# Reshaping a minibinder against a Delftia DUF4440 protein

The starting design was a helical minibinder of 79 residues, set against a DUF4440 domain-containing protein from Delftia.

Target: MVNNMAMAQLPDLDMHGGDDHLLQHLQALEVRLHDPQVRSDAGQLQALLHEGFLEFGRSGGVHDKADTVGSLGAAVQPQPPLQLVADGFALARLGPDSALLTYRSASVAEDGTAGRHTLRSSVWLRTALGWQMRFHQGTPTAPFDLAASMP

Starting binder: QSFAARMGMTQEELKRFFRLARRLRRGDDLSPEEEAFLRRMYRRLRRRLFPNEGYDPMDPEVKERIFSIVNYEMALDMF

A model of the two together, with the target as the first chain:
Amino acid sequence: MVNNMAMAQLPDLDMHGGDDHLLQHLQALEVRLHDPQVRSDAGQLQALLHEGFLEFGRSGGVHDKADTVGSLGAAVQPQPPLQLVADGFALARLGPDSALLTYRSASVAEDGTAGRHTLRSSVWLRTALGWQMRFHQGTPTAPFDLAASMP
Amino acid sequence: QSFAARMGMTQEELKRFFRLARRLRRGDDLSPEEEAFLRRMYRRLRRRLFPNEGYDPMDPEVKERIFSIVNYEMALDMF
Repeated sequence: MVNNMAMAQLPDLDMHGGDDHLLQHLQALEVRLHDPQVRSDAGQLQALLHEGFLEFGRSGGVHDKADTVGSLGAAVQPQPPLQLVADGFALARLGPDSALLTYRSASVAEDGTAGRHTLRSSVWLRTALGWQMRFHQGTPTAPFDLAASMP
Repeated sequence: QSFAARMGMTQEELKRFFRLARRLRRGDDLSPEEEAFLRRMYRRLRRRLFPNEGYDPMDPEVKERIFSIVNYEMALDMF
């Protein structure tokens, strides 16, 4: 969620095209980390996560890069996968090589039931290896789904 | 409430369990204290996850089921 003051402070500047490209790029990288095939691929995780990666998980866990790669990359699939759906992506540049990406997500079961509604933030850093996620935090939030907003 | 809380564990105990269990699975040697900790946690997890079953918490197949459940819950807490 972007507050109205931040949106009102994005005037008709000639630099908007660059921020739109970065938003699309980082959104694509973020969404790749939600893909079960990417999440289970240690090589892709190593490439997308900064060496100093840290996460505050939505249930209060603290996970570093080794924890994340170890858990996701060695995953045995004991249950049908839940699909993570994300929207509302917004970008705030923190500097020439750093950006904050915010969005919301929910997990959708096979029967279409949504749960685990989460506000999310990620800090991405541009390194010699490309853009890498330095930090992620999930915060549980009230349900928000298209069924509630449509009918 | 968190998975750790449902298992009667602190977040630090759950993280330590997971890290030690992964080390053992990849062939690392554990100290006697680390092994004792794992035994205590496997007993607790078996009791909480399978309260009406007569499973032996030291049975390799039971430990594998417990590890898989913990791994799934850890992954759910991540991005």

Binder helix 2 lay along the target surface, with R19 pairing with target D64 and D67. At the end of helix 4, binder D77 hydrogen-bonded into the target loop around S59, while the tail residues M78 and F79 settled into a largely hydrophobic pocket.

All structures and changes in binding described here came from computation, not experiment. Each mutant was made from the best design so far, its parent, and compared with it.

## Mutant 1

The substitutions were R to H at position 19, A to M at 75 and L to R at 76. R19 had paired with target D64 and D67, while the other two made backbone hydrogen bonds to target R39 and R116, respectively. The mutant was predicted to bind worse. M75 reached target L72, but H19 lost both salt bridges and R76 put positive charge beside target R116. Either electrostatic change could have been responsible.

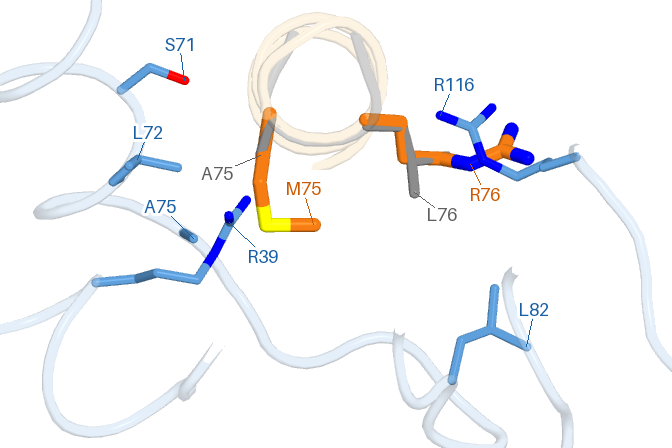
A to M at 75 and L to R at 76 near target R39, L72 and R116, with old side chains gray, new ones orange and target residues blue. Here and below, any dashes link polar atoms that lie close in one sampled model; some don't hold up in repeat predictions, and the text doesn't count them.

## Mutant 2

Q to R at position 11 came with K to A at 15. Both original residues had hydrogen-bonded to target backbone, at S59 and V62 respectively. This pair came out behind in the prediction. R11 kept its bond and added one to target G60, but A15 made no lasting contact and binder R19 let go of target D64. Those losses may have outweighed the gain.

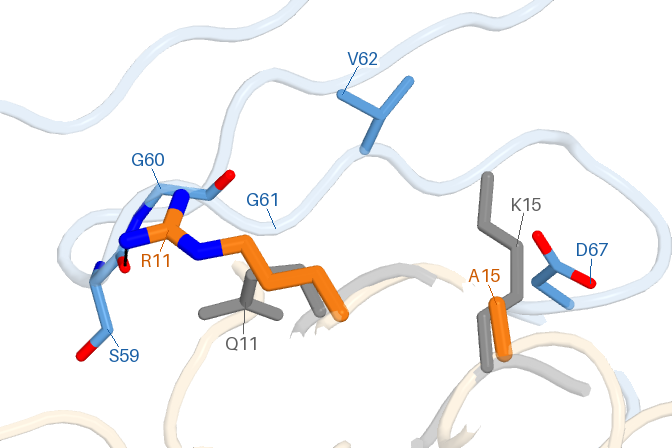
Q to R at 11 and K to A at 15, with target S59, G60 and V62.

## Mutant 3

Here R to Y at position 19 accompanied A to L at 75, replacing the partner of target D64 and D67 and an alanine whose backbone bonded to target R39. The mutant was far inferior by the score. L75 kept that bond and met target A75 and L82, but Y19 found no stable partner. Removing the charge opposite the acidic patch probably contributed.

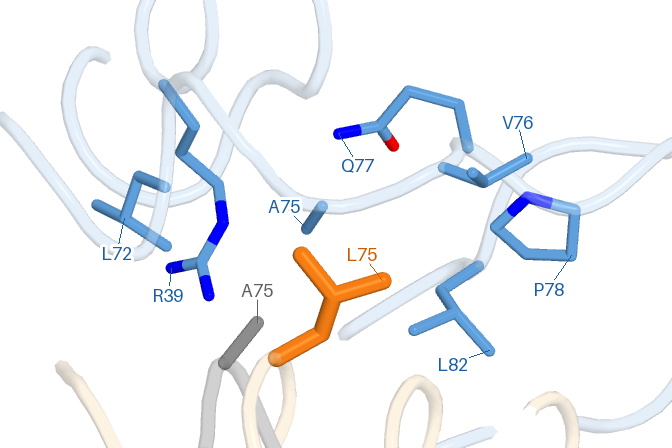
A to L at 75, with target R39, A75 and L82.

## Mutant 4

This mutant combined F to S at position 18 with M to W at 78. F18 had rested on target S71, and M78 on target H63, T68, S71 and L72. It was predicted to bind better and became the parent. S18 hydrogen-bonded to target S71, while W78 kept the methionine's contacts, reached target E55 and bonded to target H63. This comparison alone could not divide the credit.

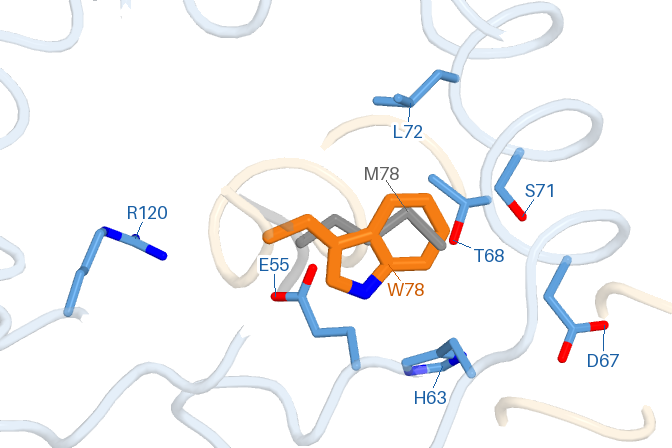
M to W at 78, with target E55, H63, T68 and L72.

## Mutant 5

W to M at position 78 took out the indole that had packed in the pocket and bonded to target H63. The reversion came out ahead in the prediction and was carried forward. M78 touched the same target residues without that bond, perhaps fitting more easily because it is flexible. The new parent differed from the start only by S18, which isolated that substitution as beneficial. Its bond to target S71 had faded, so shedding the bulky phenylalanine may have been what mattered.

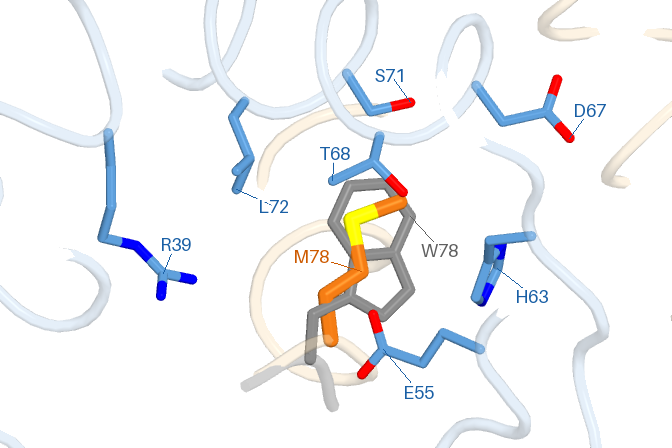
W to M at 78, with target E55, H63, T68 and L72.

## Mutant 6

Y to Q at position 72 replaced a ring lying against target P78. Predicted binding was about the same, and the parent stayed. Q72 only grazed target residues 75 to 78, suggesting that the ring's packing had been worth little.

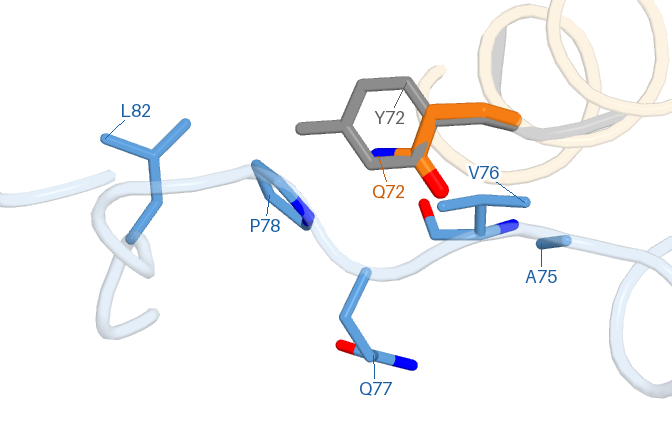
Y to Q at 72, with target V76, Q77 and P78.

## Mutant 7

S to I at position 18 was paired with F to K at 67. S18 had brushed target S71, and F67 had covered target A74. The mutant fell far behind in the prediction. It could not be placed reliably on the target, so no contacts were available to explain the result.

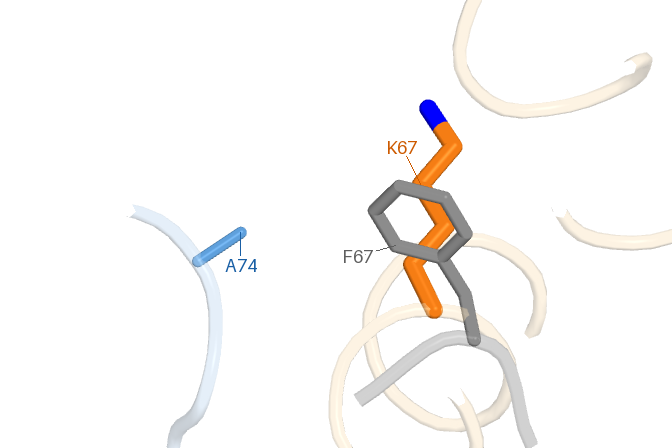
F to K at 67, with target A74.

## Mutant 8

The substitutions were R to L at position 19, R to K at 22 and D to E at 77. Both arginines had paired with the target's acidic patch, and D77 had bonded to target R58, S59 and H63. The mutant was predicted to bind far worse. Neither L19 nor K22 formed a salt bridge, and E77 kept the main-chain bond to target R58 but lost the side-chain bonds. Glutamate was probably too long for that loop, though its effect was not isolated.

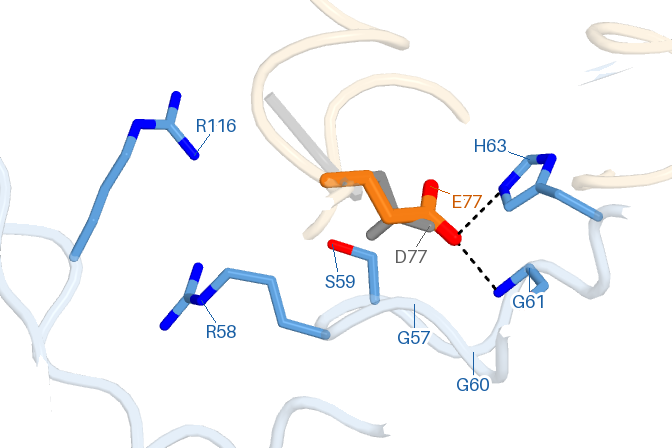
D to E at 77, with target R58, S59 and H63.

## Mutant 9

M to L at position 74 altered a residue that only skimmed target H63 and S71. The mutant was level with the parent by the score and was not kept. L74 still brushed target S71, as would suit a peripheral position.

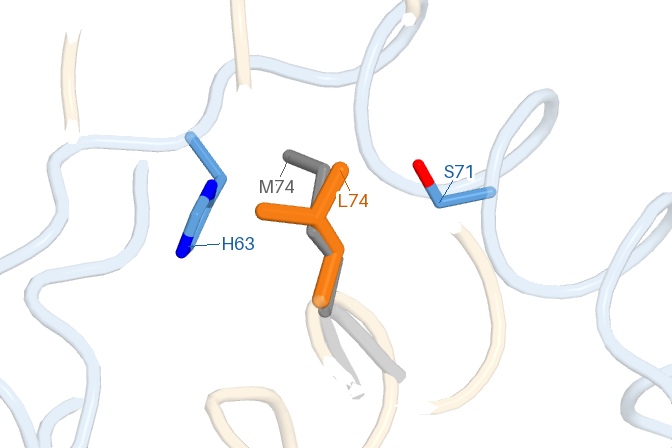
M to L at 74, with target H63 and S71.

## Mutant 10

Next came L to Y at position 76, where leucine had leaned on target R116 and bonded to it through the backbone. The prediction hardly moved, leaving the parent in place. Y76 preserved both interactions, so the ring apparently added nothing useful.

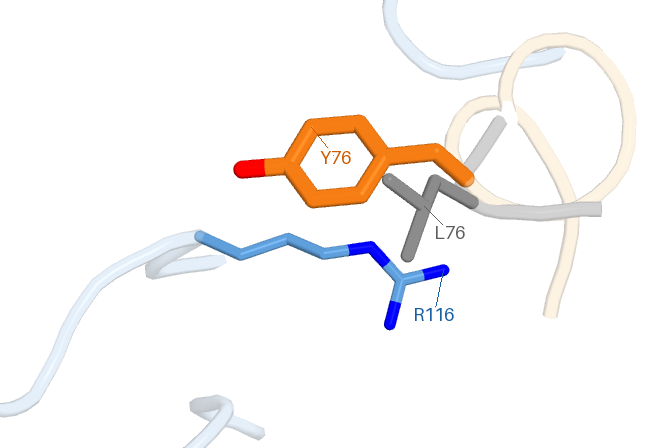
L to Y at 76, with target R116.

## Mutant 11

This mutant carried G to K at position 54, Y to Q at 72 and F to L at 79. G54 had no regular partner, Y72 lay on target P78, and F79 sat among target L33, L49, F53, T68, L72 and H136. It came out about even, and the parent was retained. K54 stayed free and Q72 still met target P78. L79 lost target L49 and L72 but kept its backbone bonds to target R39 and E55, so a smaller hydrophobe seemed sufficient.

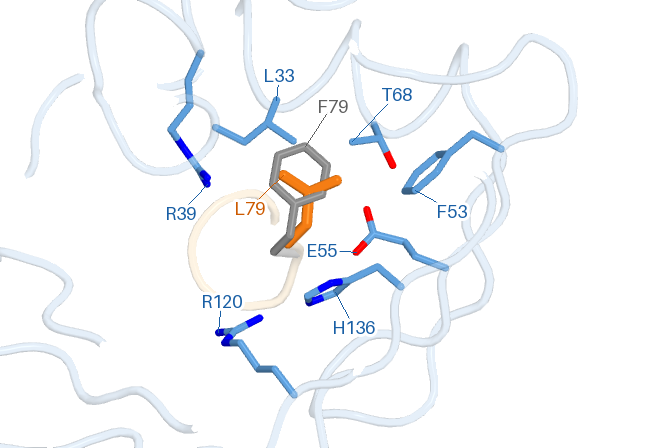
F to L at 79, with target L33, F53, T68 and H136.

## Mutant 12

R to K at position 22 changed a residue that paired with target D67 and lay over target G70. Predicted binding was essentially unchanged, so arginine stayed. K22 still covered target G70 and traded the salt bridge for a hydrogen bond to target S71, apparently an even exchange.

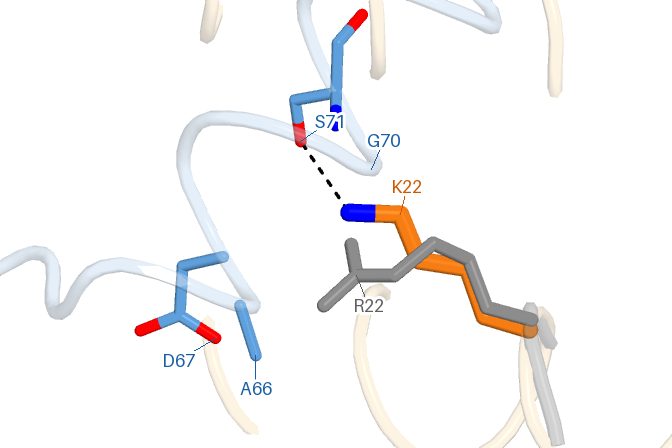
R to K at 22, with target D67, G70 and S71.

## Mutant 13

R to H at position 19 and F to M at 79 replaced the partner of target D64 and D67 and the ring in the pocket. The mutant was inferior by the score. M79 remained in the pocket, gaining target E55 and M133 as packing partners while losing F53, T68 and L72. H19 again made no lasting contact, and its missing salt bridges were a likely cost.

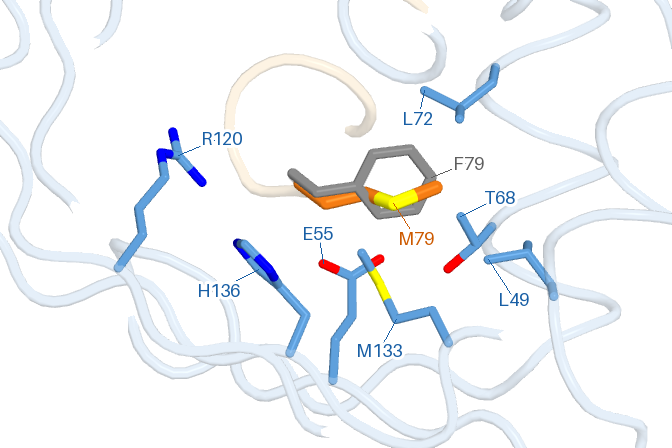
F to M at 79, with target L49, M133 and H136.

## Mutant 14

R to A at position 26 joined Y to Q at 72 and F to L at 79. R26 had no steady contact, Y72 touched target P78, and F79 filled the pocket. By the score this was a near tie, and the parent stood. A26 remained free, Q72 shifted to target V76, and L79 packed as in mutant 11, again suggesting tolerance for leucine.

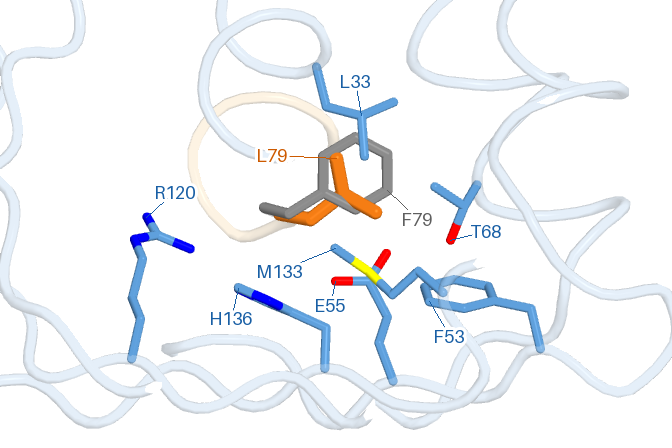
F to L at 79, with target L33, F53, E55 and H136.

## Mutant 15

The substitutions were S to N at position 2, Q to M at 11 and D to L at 77. S2 had grazed target S59, Q11 had bonded to its backbone, and D77 had bonded to target R58, S59 and H63. Predicted binding was far worse. N2 and M11 held no contacts, and L77 scarcely reached the loop. Hydrophobic side chains could not replace those hydrogen bonds, which probably explained much of the drop.

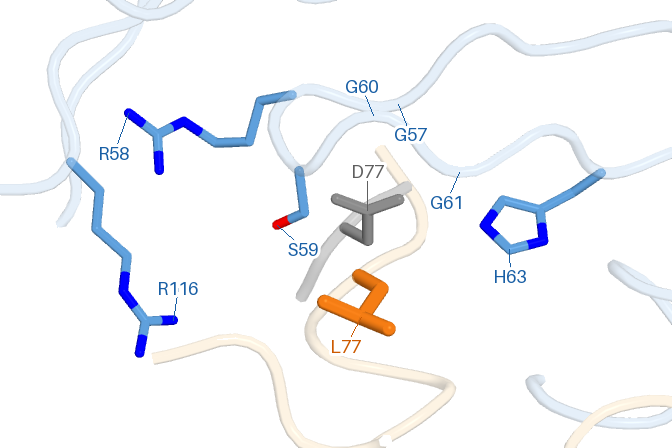
D to L at 77, with target G57, S59 and H63.

## Mutant 16

E to Q at position 64 neutralized a binder residue with no persistent target contact. The mutant came out level in the prediction and was not adopted. Q64 was equally unengaged, so this charge seemed unimportant to the interface.

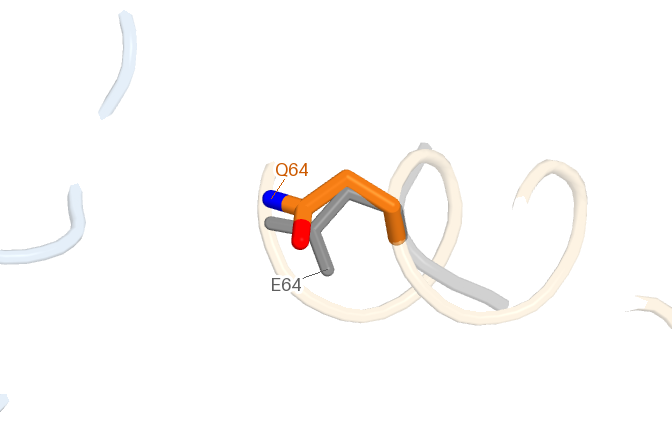
E to Q at 64, with no target residue near enough to draw.

## Mutant 17

Q to T at position 11 came with R to K at 22 and Y to R at 72. Q11 had contacted target S59 and G60, R22 target D67 and G70, and Y72 target P78. The mutant was predicted to bind worse. T11 lost touch with the target, K22 bonded to target S71, and R72 moved onto target V76. Since K22 alone had been neutral, the shorter T11 or the newly charged R72 was the likelier cause.

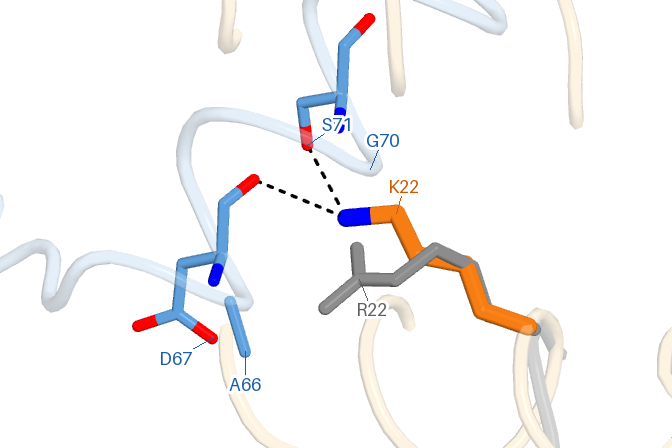
R to K at 22, with target A66, D67, G70 and S71.

## Mutant 18

This mutant combined S to D at position 68, N to Q at 71 and F to L at 79. S68 had touched target V76, N71 had contacted target S71 and A74, and F79 had occupied the pocket. It was superior by the score and became the parent. D68 and Q71 kept their predecessors' partners, L79 reached target M133, and binder S18 regained its bond to target S71. L79 had appeared in two neutral mutants, which hinted at a role for D68 or Q71, but neither was tested alone.

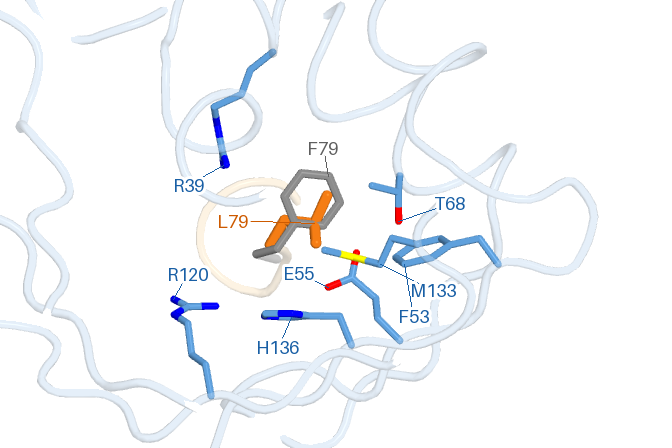
F to L at 79, with target F53, T68, M133 and H136.

## What this target wants from a binder

Mutant 18 was the best design overall, carrying S18, D68, Q71 and L79. It was predicted to bind far better than the start, with a confidently modelled interface.

Final binder: QSFAARMGMTQEELKRFSRLARRLRRGDDLSPEEEAFLRRMYRRLRRRLFPNEGYDPMDPEVKERIFDIVQYEMALDML

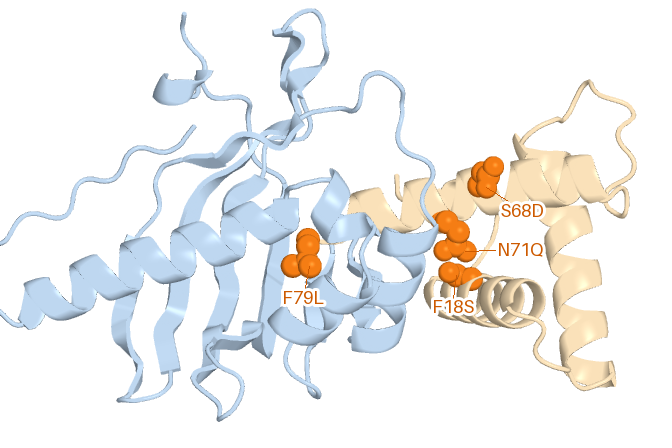
The final complex, with the target pale blue, the binder pale orange and side chains that differ from the start as orange spheres.

The predictions favored a binder anchored through its C-terminal residues. Aspartate at 77 bonded to the target's S59 loop and H63, methionine suited 78 better than tryptophan, and leucine or phenylalanine at 79 filled the pocket while its backbone engaged target R39 and E55. Nearby, binder D68 and Q71 were favored in combination with L79.

On helix 2, they favored serine over phenylalanine at 18, arginine at 19 opposite target D64 and D67, and Q11 and K15 reaching the target backbone. Binder positions 22, 64, 72, 74 and 76 each tolerated a substitution without gain.

The predictions argued against replacing binder R19 or Q11, lengthening D77 or making it hydrophobic, placing positive charge beside target R116, and combining I18 with K67. Each of these warnings came from mutants with several substitutions, so the individual costs remained inferences.